The target is a DNA-binding MarR family transcriptional regulator from Rhizobium, and the sequence shown may be only one domain of it. The binder is a small helical protein of 66 residues. The site is chemically mixed: several arginines from the target's helices stand around a few nonpolar side chains and a short loop. A binder must answer that positive charge and also cover the greasy surface, and a side chain that suits one task may be poor at the other. All the structures and binding effects described here were computed, not measured, and whether any of these designs really binds is unknown.

Target sequence: MSKKKGEKKEKAGRKKAPGGAHDLAPALAGAARSMRTVHSRNLLEAGLYSGQDGVILELAEGEALTPGELAHRLGVKAPTMTRTIGRMEAQGFVQRKPDGGDGRQVKVHLTPLGLHSLEKINLATAATNSKALEDFSDKEIRTLLKLLKALNRNLIGEAQSEDEEEVVTD

Starting binder sequence: SSLTPPQKPLAAEIMAIYERQEDLKDKIEALGAAGGDSEEIAKLEKKLDEEDKEYDKLIAEYMAML

Predicted complex (target, then binder):
Amino acid sequence: MSKKKGEKKEKAGRKKAPGGAHDLAPALAGAARSMRTVHSRNLLEAGLYSGQDGVILELAEGEALTPGELAHRLGVKAPTMTRTIGRMEAQGFVQRKPDGGDGRQVKVHLTPLGLHSLEKINLATAATNSKALEDFSDKEIRTLLKLLKALNRNLIGEAQSEDEEEVVTD
Amino acid sequence: SSLTPPQKPLAAEIMAIYERQEDLKDKIEALGAAGGDSEEIAKLEKKLDEEDKEYDKLIAEYMAML
């Protein structure tokens, strides 16, 4: 099969020739984009849609946010966020509450229904992960996650024991 | 089994728009990071706004069928 132990299956990572460091950025961006697309499909099948999940996840962190703050955190234009929030409020997932007596600024709060939708979002994420990891062995999955975690720590610049992750031996 | 036969073509259209939205967002981000032409970015943002409106329209149809 593969000549080198630890090489990823080509259908999982699409590595052609021995790649250098210059292949990393496009490979990560492409994989992340593909995962977002599959995730959006899985959301749609669960009766949700892309953009809605991001709002729910941000608000689930416990703080009410203005539409402007949500737009900024989610990287979308303010008019798009306002439309999304309006539809979500009509669906009962969020509630806009005036901030202060004037009512010029409103904050978006997650309703119990919106909070309940986290389960559907998590199931959509699980389905996306399952698809992405199809044909991977358990060891391959753990190695991938370990390497991604190490990569992210390098990029963030944290100076601590990067290898403190639990290693599960078979 | 969450999609009925009428929902399947609509879901496919929604995903096609989603893919175009993602293409536009990627181009805008790449141009912005490279210090790219602000006129080209504005054209792409206008196209993205148009796709967002169509996406919203089809989502409304899709949710009405649920």

In the starting model, helix 1 of the binder ran along the target's Arg33, Arg36, Thr37, Ser40, Arg41 and Leu44. Its Glu22 paired with Arg36, while Asp23 and Asp26 paired with Arg33. Met15 and Ile14 covered the nonpolar part of that surface, and Tyr18 lay between the two regions. Helix 2 of the binder placed Asp56 against the target's Arg83 and Arg87, Ile59 and Met63 against Tyr49, and Tyr62 against Leu44. At the edge, binder Glu45 met the target's Lys77.

## Variant 1: Glu22Lys and Tyr62Leu

Should the binder carry Glu22Lys and Tyr62Leu, its affinity for the target was predicted to fall by a large margin, so the starting design stayed the running best. Binder Glu22 had lain against the target's Arg33 and formed a salt bridge with Arg36. Tyr62, on helix 2, had covered Leu44 and hydrogen-bonded through its side chain to that residue's backbone. The model could not place either new side chain reliably. Lysine beside two arginines probably brought repulsion, but the two substitutions were never separated.

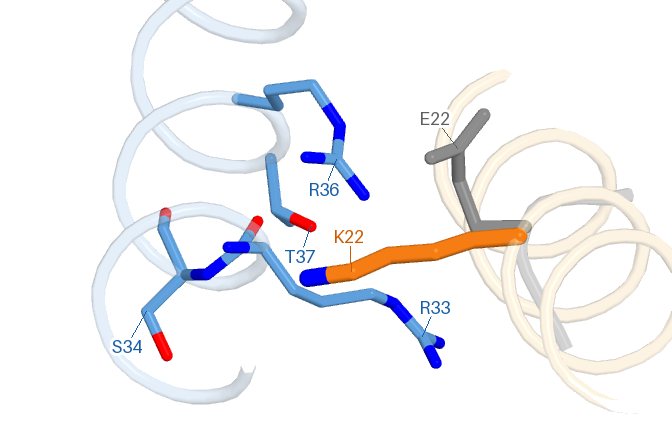
Close-up of Glu22Lys laid onto the earlier design's pose, with the old side chain gray, the new one orange, and the target's Arg33, Ser34, Arg36 and Thr37 blue. Dashes in these pictures mark polar contacts in a single prediction; the description keeps to bonds found in a majority of the models.

## Variant 2: Glu19Met

If we introduced Glu19Met, what we would see was looser binding, by prediction; the running best was unchanged. Glu19 sits on helix 1 of the binder, where its backbone hydrogen-bonded to the target's Arg33 and its side chain rested on Thr37. Methionine kept the backbone bond but lost the contact with Thr37. A likely reason is that a nonpolar side chain gains little in such polar surroundings.

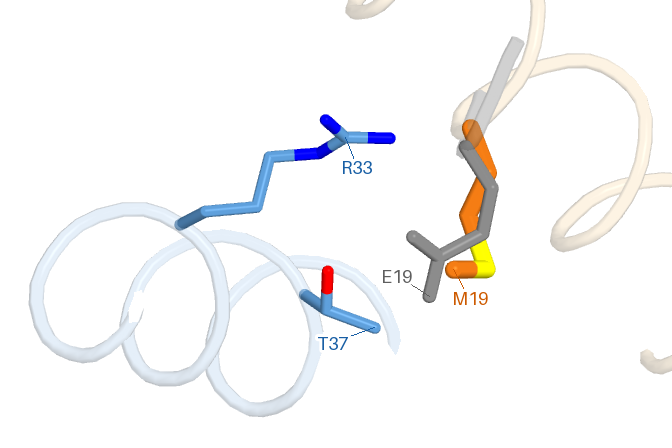
Close-up of Glu19Met with the target's Arg33 and Thr37.

## Variant 3: Glu19Asn

The variant Glu19Asn was classified, by prediction, as affinity-neutral, and it was not carried forward. The contacts changed just as they had with methionine: the binder's backbone bond to the target's Arg33 remained, and the side chain's contact with Thr37 disappeared. The listed contacts therefore cannot explain why the two substitutions scored differently. Asparagine's polarity is a plausible reason, since it suits this setting better than methionine's greasy chain.

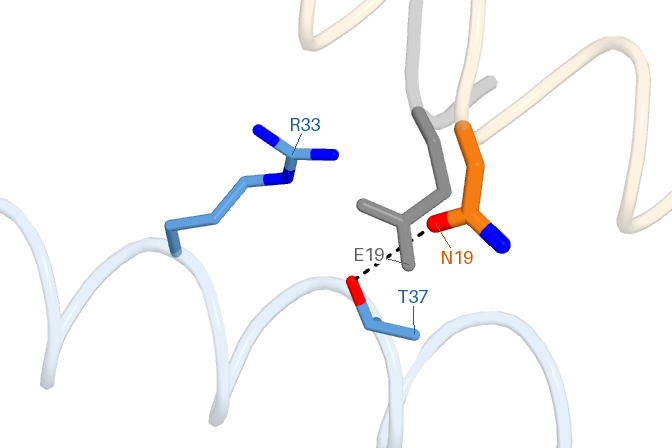
Close-up of Glu19Asn with the target's Arg33 and Thr37.

## Variant 4: Asp23Leu and Asp56Thr

What Asp23Leu and Asp56Thr did to binding, in the model, was weaken it, and the running best stood. On helix 1, Asp23 had formed a salt bridge with the target's Arg33; leucine only rested against that arginine. On helix 2, Asp56 had paired with Arg83 and touched Arg87; threonine kept contact with Arg87 and added a hydrogen bond to it. Binder Asp49 picked up a salt bridge with Arg83, yet the prediction still fell. Losing two acids that faced arginines is the likely reason, though their shares cannot be divided.

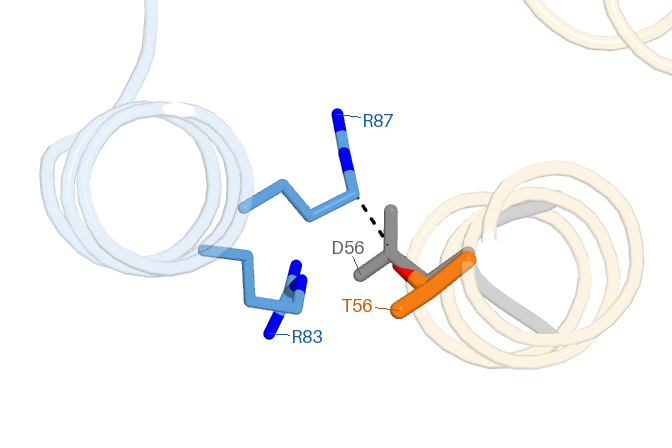
Close-up of Asp56Thr with the target's Arg83 and Arg87.

## Variant 5: Ala12Arg and Glu22Gly

With Ala12Arg and Glu22Gly, binding was predicted to deteriorate greatly versus the running best, which was kept. Ala12, on helix 1 of the binder, had made no lasting contact with the target. Glu22 had held Arg36 by a salt bridge and lain against Arg33. Neither replacement could be placed with confidence. The pair added a positive charge to the binder and removed a negative one, an unpromising exchange against an arginine-rich site, but which substitution did more harm is unknown.

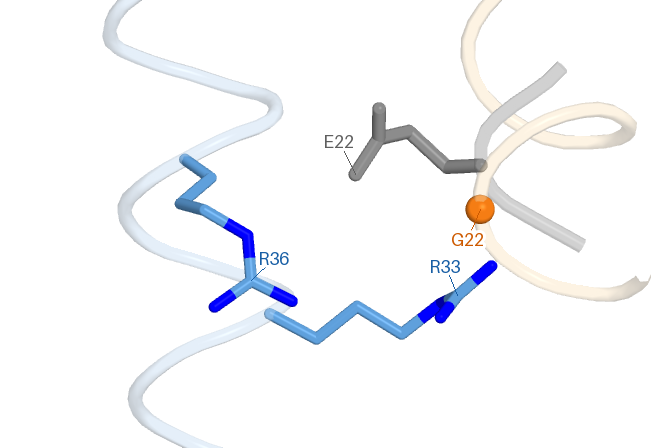
Close-up of Glu22Gly with the target's Arg33 and Arg36.

## Variant 6: Asp23Gln

After Asp23Gln, the binder was predicted to bind more loosely, and the running best did not change. Asp23 had formed a salt bridge with the target's Arg33, whereas glutamine found no lasting partner. Nearby, the binder also lost Tyr18's bond to the backbone of Arg36, Glu19's backbone bond to Arg33, and Glu22's contact with Arg33. The simplest inference is that a neutral side chain, even a polar one, could not replace the negative charge facing Arg33.

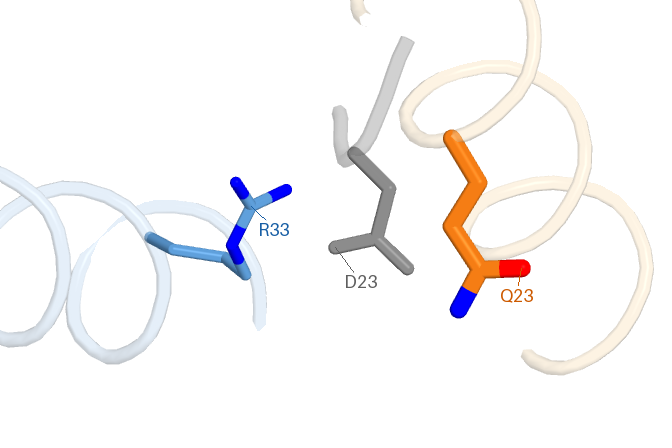
Close-up of Asp23Gln with the target's Arg33.

## Variant 7: Glu45Ala

Should the binder carry Glu45Ala, its affinity for the target was expected to hold steady; the running best was retained. Glu45, on helix 2, had formed a salt bridge with the target's Lys77, and alanine left that lysine without a partner. Binder Met63 gained contact with Leu48, while Tyr18 and Tyr55 lost their hydrogen bonds to the backbones of Arg36 and Ser50. Since the prediction barely moved, the pairing with Lys77 probably contributed little.

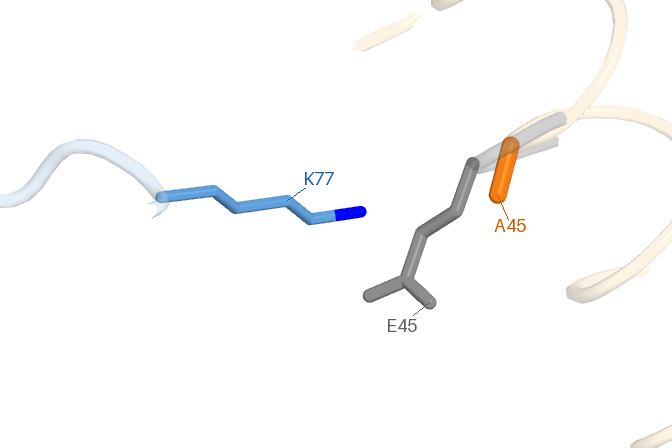
Close-up of Glu45Ala with the target's Lys77.

## Variant 8: Met15Asp

If we introduced Met15Asp, what we would see was looser binding, according to the prediction, so the running best was kept. Met15 lies on helix 1 of the binder and had covered the target's Thr37, Ser40, Arg41 and Leu44. Aspartate replaced that broad contact with a salt bridge to Arg41. Binder Glu19 also gained a hydrogen bond to Thr37, while Tyr18 lost its bond to the backbone of Arg36. The new charge pair probably did not repay the lost nonpolar cover.

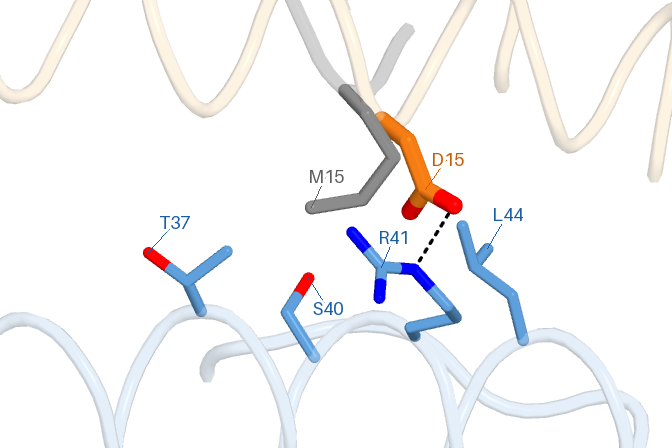
Close-up of Met15Asp with the target's Thr37, Ser40, Arg41 and Leu44.

## Variant 9: Glu19Trp

The variant Glu19Trp was classified, by prediction, as affinity-reducing, and the running best remained in place. The original glutamate's backbone had bonded to the target's Arg33, and its side chain had rested on Thr37. The model gave no dependable position for tryptophan, so its contacts offer no explanation. Its size and largely nonpolar character may both have been unwelcome here, in keeping with the poorer prediction for methionine and the neutral one for asparagine.

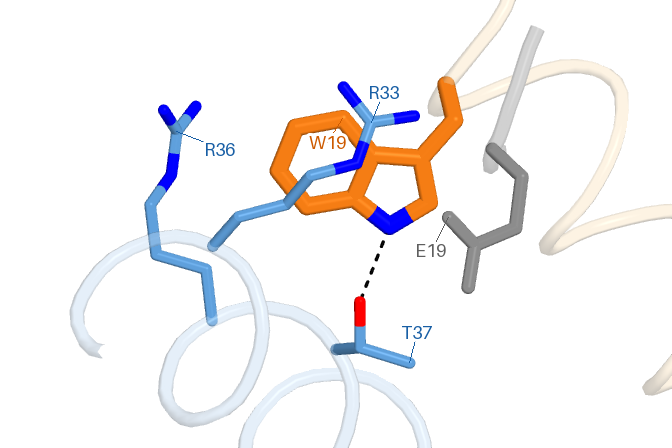
Close-up of Glu19Trp with the target's Arg33, Arg36 and Thr37.

## Variant 10: Tyr18Phe

What Tyr18Phe did to binding, in the model, was strengthen it, and this variant became the running best. Tyr18, on helix 1 of the binder, had lain across the target's Arg36, Thr37, Ser40 and Ser50, with its side chain hydrogen-bonded to the backbone of Arg36. Phenylalanine gave up that bond but touched the same four residues. Perhaps the hydrogen bond had not repaid the cost of burying a polar hydroxyl, leaving the aromatic ring as the useful part.

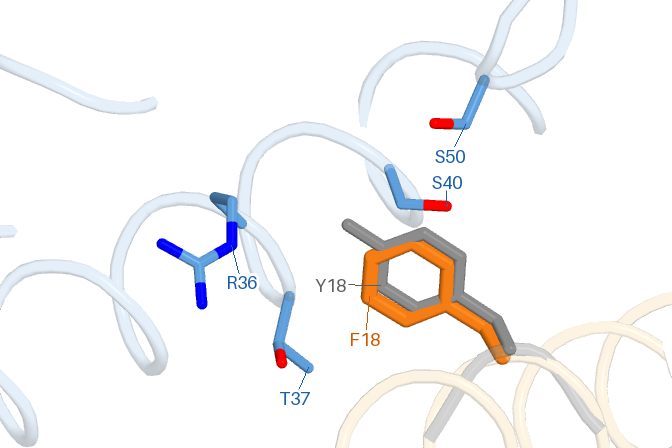
Close-up of Tyr18Phe with the target's Arg36, Thr37, Ser40 and Ser50.

## Variant 11: Ile59Thr

With Ile59Thr, binding was predicted to deteriorate versus the running best, so the Phe18 design was kept. Ile59 sits on helix 2 of the binder, against the target's Tyr49. Threonine still touched that tyrosine, but binder Met63 lost its contact with Gln91. Threonine is smaller and more polar than isoleucine, so it probably made a poorer partner for the aromatic ring.

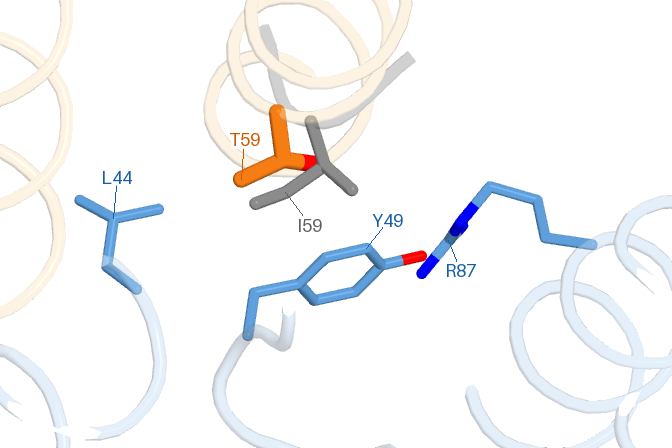
Close-up of Ile59Thr with the target's Leu44, Tyr49 and Arg87.

## Variant 12: Met15Lys

After Met15Lys, the binder was predicted to bind far more loosely, and the running best was unchanged. Methionine had covered the target's Thr37, Ser40, Arg41 and Leu44 from helix 1. No trustworthy position emerged for the lysine. Its positive charge, close to Arg41, is the likely problem, and it also lacks methionine's wholly nonpolar character. Aspartate, with the opposite charge, had lowered the prediction less severely at this position.

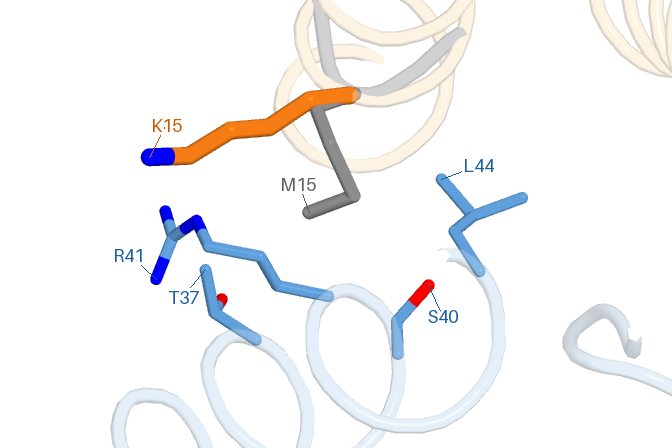
Close-up of Met15Lys laid onto the earlier design's pose, with the target's Thr37, Ser40, Arg41 and Leu44.

## Variant 13: Ala11Ile and Ala60Asp

Should the binder carry Ala11Ile and Ala60Asp, its affinity for the target was predicted to rise, and the pair was carried forward as the new running best. Ala11, on helix 1, had made only slight contact with the target's Leu44; isoleucine covered both Leu44 and Glu45. Ala60, on helix 2, had touched nothing steadily, whereas aspartate formed a salt bridge with Arg87. Some contacts were lost: Phe18 with Ser50, Glu45 with Lys77, and Tyr55 with the backbone of Ser50. Added nonpolar cover and a matched charge both suit the site, but the gain belongs to the pair.

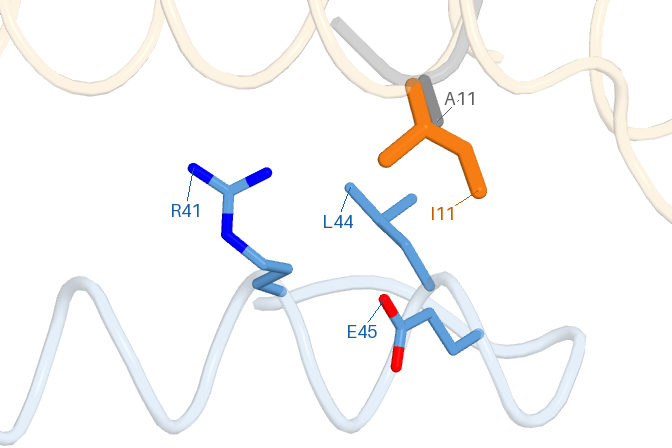
Close-up of Ala11Ile with the target's Arg41, Leu44 and Glu45.

## Variant 14: Ile11Leu and Glu22Gln

If we introduced Ile11Leu and Glu22Gln, what we would see was looser binding, by prediction, and the running best stood. Leucine still covered the target's Leu44 but exchanged contact with Glu45 for contact with Arg41. Glutamine stayed against Arg33, with a hydrogen bond to Arg36 in place of the salt bridge. Binder Glu19 gained a salt bridge with Arg33 and a hydrogen bond to Thr37, and Met63 reached Gly47. The lost charge at position 22 may have outweighed these gains, although the change at position 11 could also have contributed.

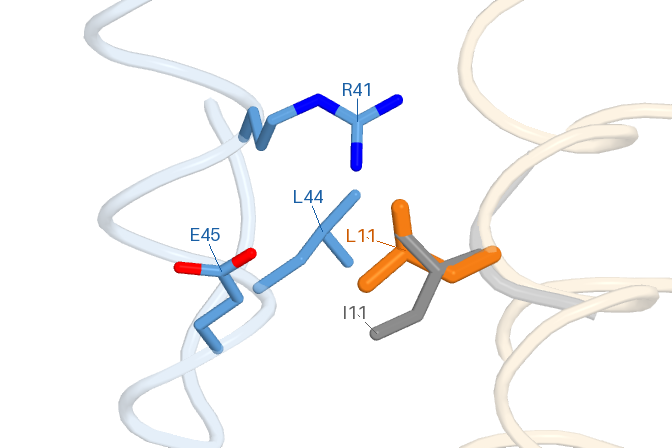
Close-up of Ile11Leu with the target's Arg41, Leu44 and Glu45.

## Variant 15: Glu22Arg and Ile59Val

The variant Glu22Arg with Ile59Val was classified, by prediction, as strongly affinity-reducing, and the running best was kept. Glu22 had paired with the target's Arg36 and lain against Arg33, while Ile59 had covered Tyr49 and Arg87. Neither new side chain received a reliable position. Placing an arginine opposite two others invites repulsion, which is the likelier fault, but the valine was not tested separately.

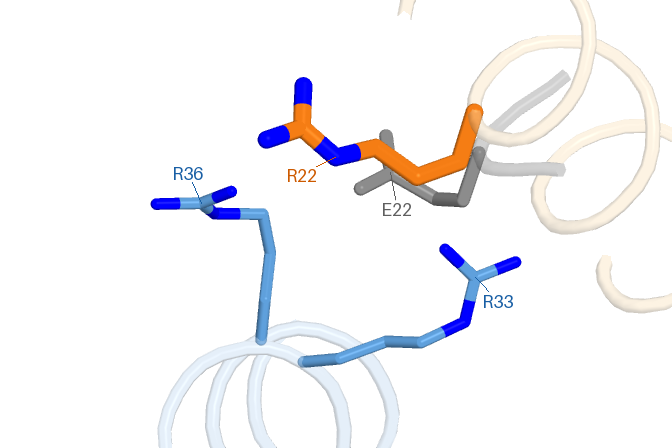
Close-up of Glu22Arg with the target's Arg33 and Arg36.

## Variant 16: Ala12Asp

What Ala12Asp did to binding, in the model, was strengthen it, making this variant the running best. Ala12, on helix 1 of the binder, had no lasting contact with the target. Aspartate formed a salt bridge with Arg41, while Met15 stayed in place. The probable benefit was a matched charge gained without giving up an existing contact, unlike the aspartate tried at position 15.

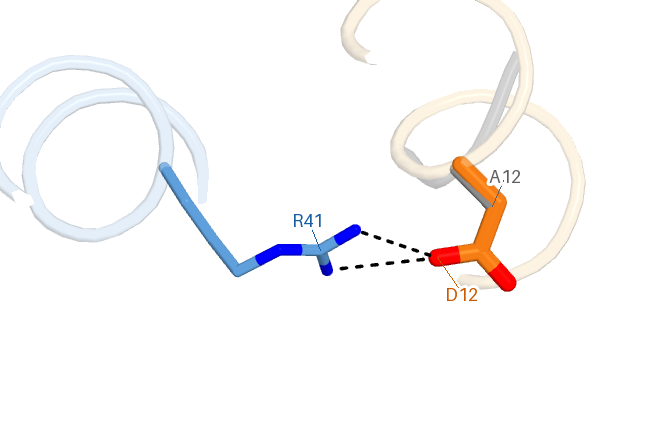
Close-up of Ala12Asp with the target's Arg41.

## Variant 17: Ser38Pro and Met63Leu

With Ser38Pro and Met63Leu, binding was predicted to hold steady versus the running best, which was not replaced. Position 38, on helix 2 of the binder, touched nothing on the target before or after. At position 63, leucine kept methionine's contacts with the target's Tyr49 and Gln91 and added Arg87. The backbone of binder Asp56 also bonded to Arg87, and Tyr62 reached Gly47. These extra contacts brought no predicted gain, and the contacts alone do not show why.

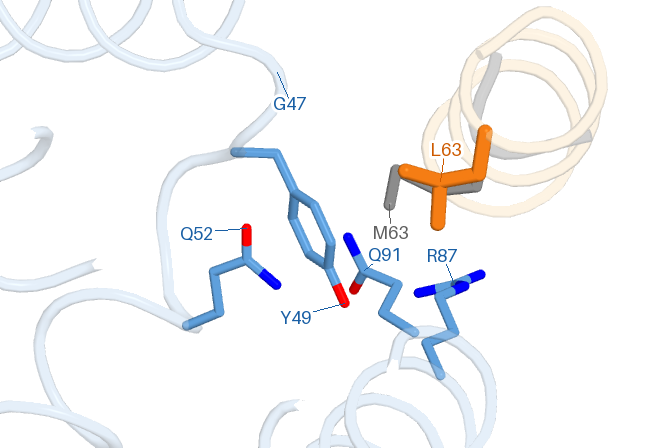
Close-up of Met63Leu, from the variant that also carried Ser38Pro, with the target's Gly47, Tyr49, Gln52, Arg87 and Gln91.

## Variant 18: Met15Trp

After Met15Trp, the binder was predicted to bind far more loosely, and the running best was unchanged. Methionine had been covering the target's Thr37, Ser40, Arg41 and Leu44. The model could not settle the tryptophan, so no new contacts can be compared. Tryptophan is largely nonpolar too, which makes its much greater bulk the likelier difficulty.

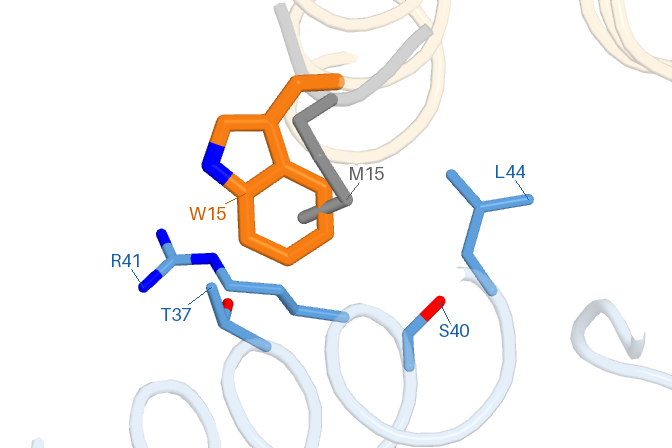
Close-up of Met15Trp with the target's Thr37, Ser40, Arg41 and Leu44.

## Variant 19: Met63Leu

Should the binder carry Met63Leu alone, its affinity for the target was predicted to hold steady, and the running best again stayed as it was. The contact changes matched those seen alongside Ser38Pro: leucine added Arg87 to Tyr49 and Gln91, Asp56 gained its backbone bond to Arg87, and Tyr62 reached Gly47. Both side chains are nonpolar and of similar size, which probably explains why they were interchangeable. It also suggests that Ser38Pro had little effect of its own.

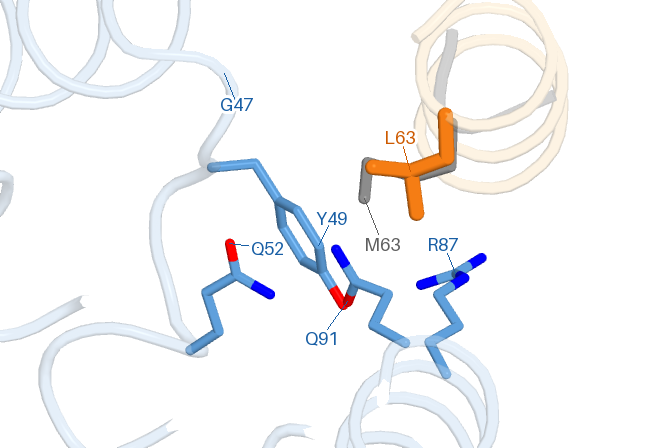
Close-up of Met63Leu as a single substitution, with the target's Gly47, Tyr49, Gln52, Arg87 and Gln91.

## The final design

The overall best was the variant that added Ala12Asp to Tyr18Phe, Ala11Ile and Ala60Asp. It was predicted to bind far better than the starting design, with a confidently modelled interface.

Final binder sequence: SSLTPPQKPLIDEIMAIFERQEDLKDKIEALGAAGGDSEEIAKLEKKLDEEDKEYDKLIDEYMAML

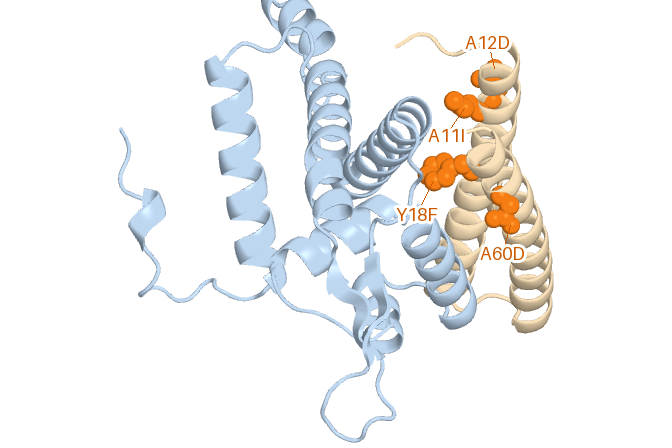
The whole final complex, with the target pale blue, the binder pale orange, and the side chains that differ from the start shown as orange spheres.

## What this target wants from a binder

The predictions favor acidic side chains facing the target's arginines. Asp23 opposite Arg33 has the clearest support, because glutamine there lowered predicted binding on its own. Asp12 opposite Arg41 was a clear predicted gain. Glu22, which meets Arg33 and Arg36, also appears worth keeping: lysine, arginine, glycine and glutamine all accompanied losses, though always beside a second substitution. Asp60 opposite Arg87 arrived in a favorable pair, and Asp56 opposite Arg83 was replaced only in an unfavorable one, so their separate value is less certain. Asp26 also pairs with Arg33 but was never varied.

Between these charges, the predictions favor nonpolar cover. Position 15 wants a side chain like methionine; aspartate, lysine and tryptophan were all predicted to do worse. Phenylalanine was preferred to tyrosine at position 18, and isoleucine to threonine at position 59 against Tyr49. Methionine and leucine were equivalent at position 63. Isoleucine at position 11 covers Leu44, but its own share of the gain was not isolated.

Other positions looked more forgiving. Position 19 accepted asparagine but not methionine or tryptophan, and Glu45 could become alanine with little predicted change. The main things to avoid are positive charge facing the arginines, charge or excess bulk at position 15, and an acid that displaces useful nonpolar cover. The predictions favor adding acids where the binder has a vacant position beside an arginine, as at position 12.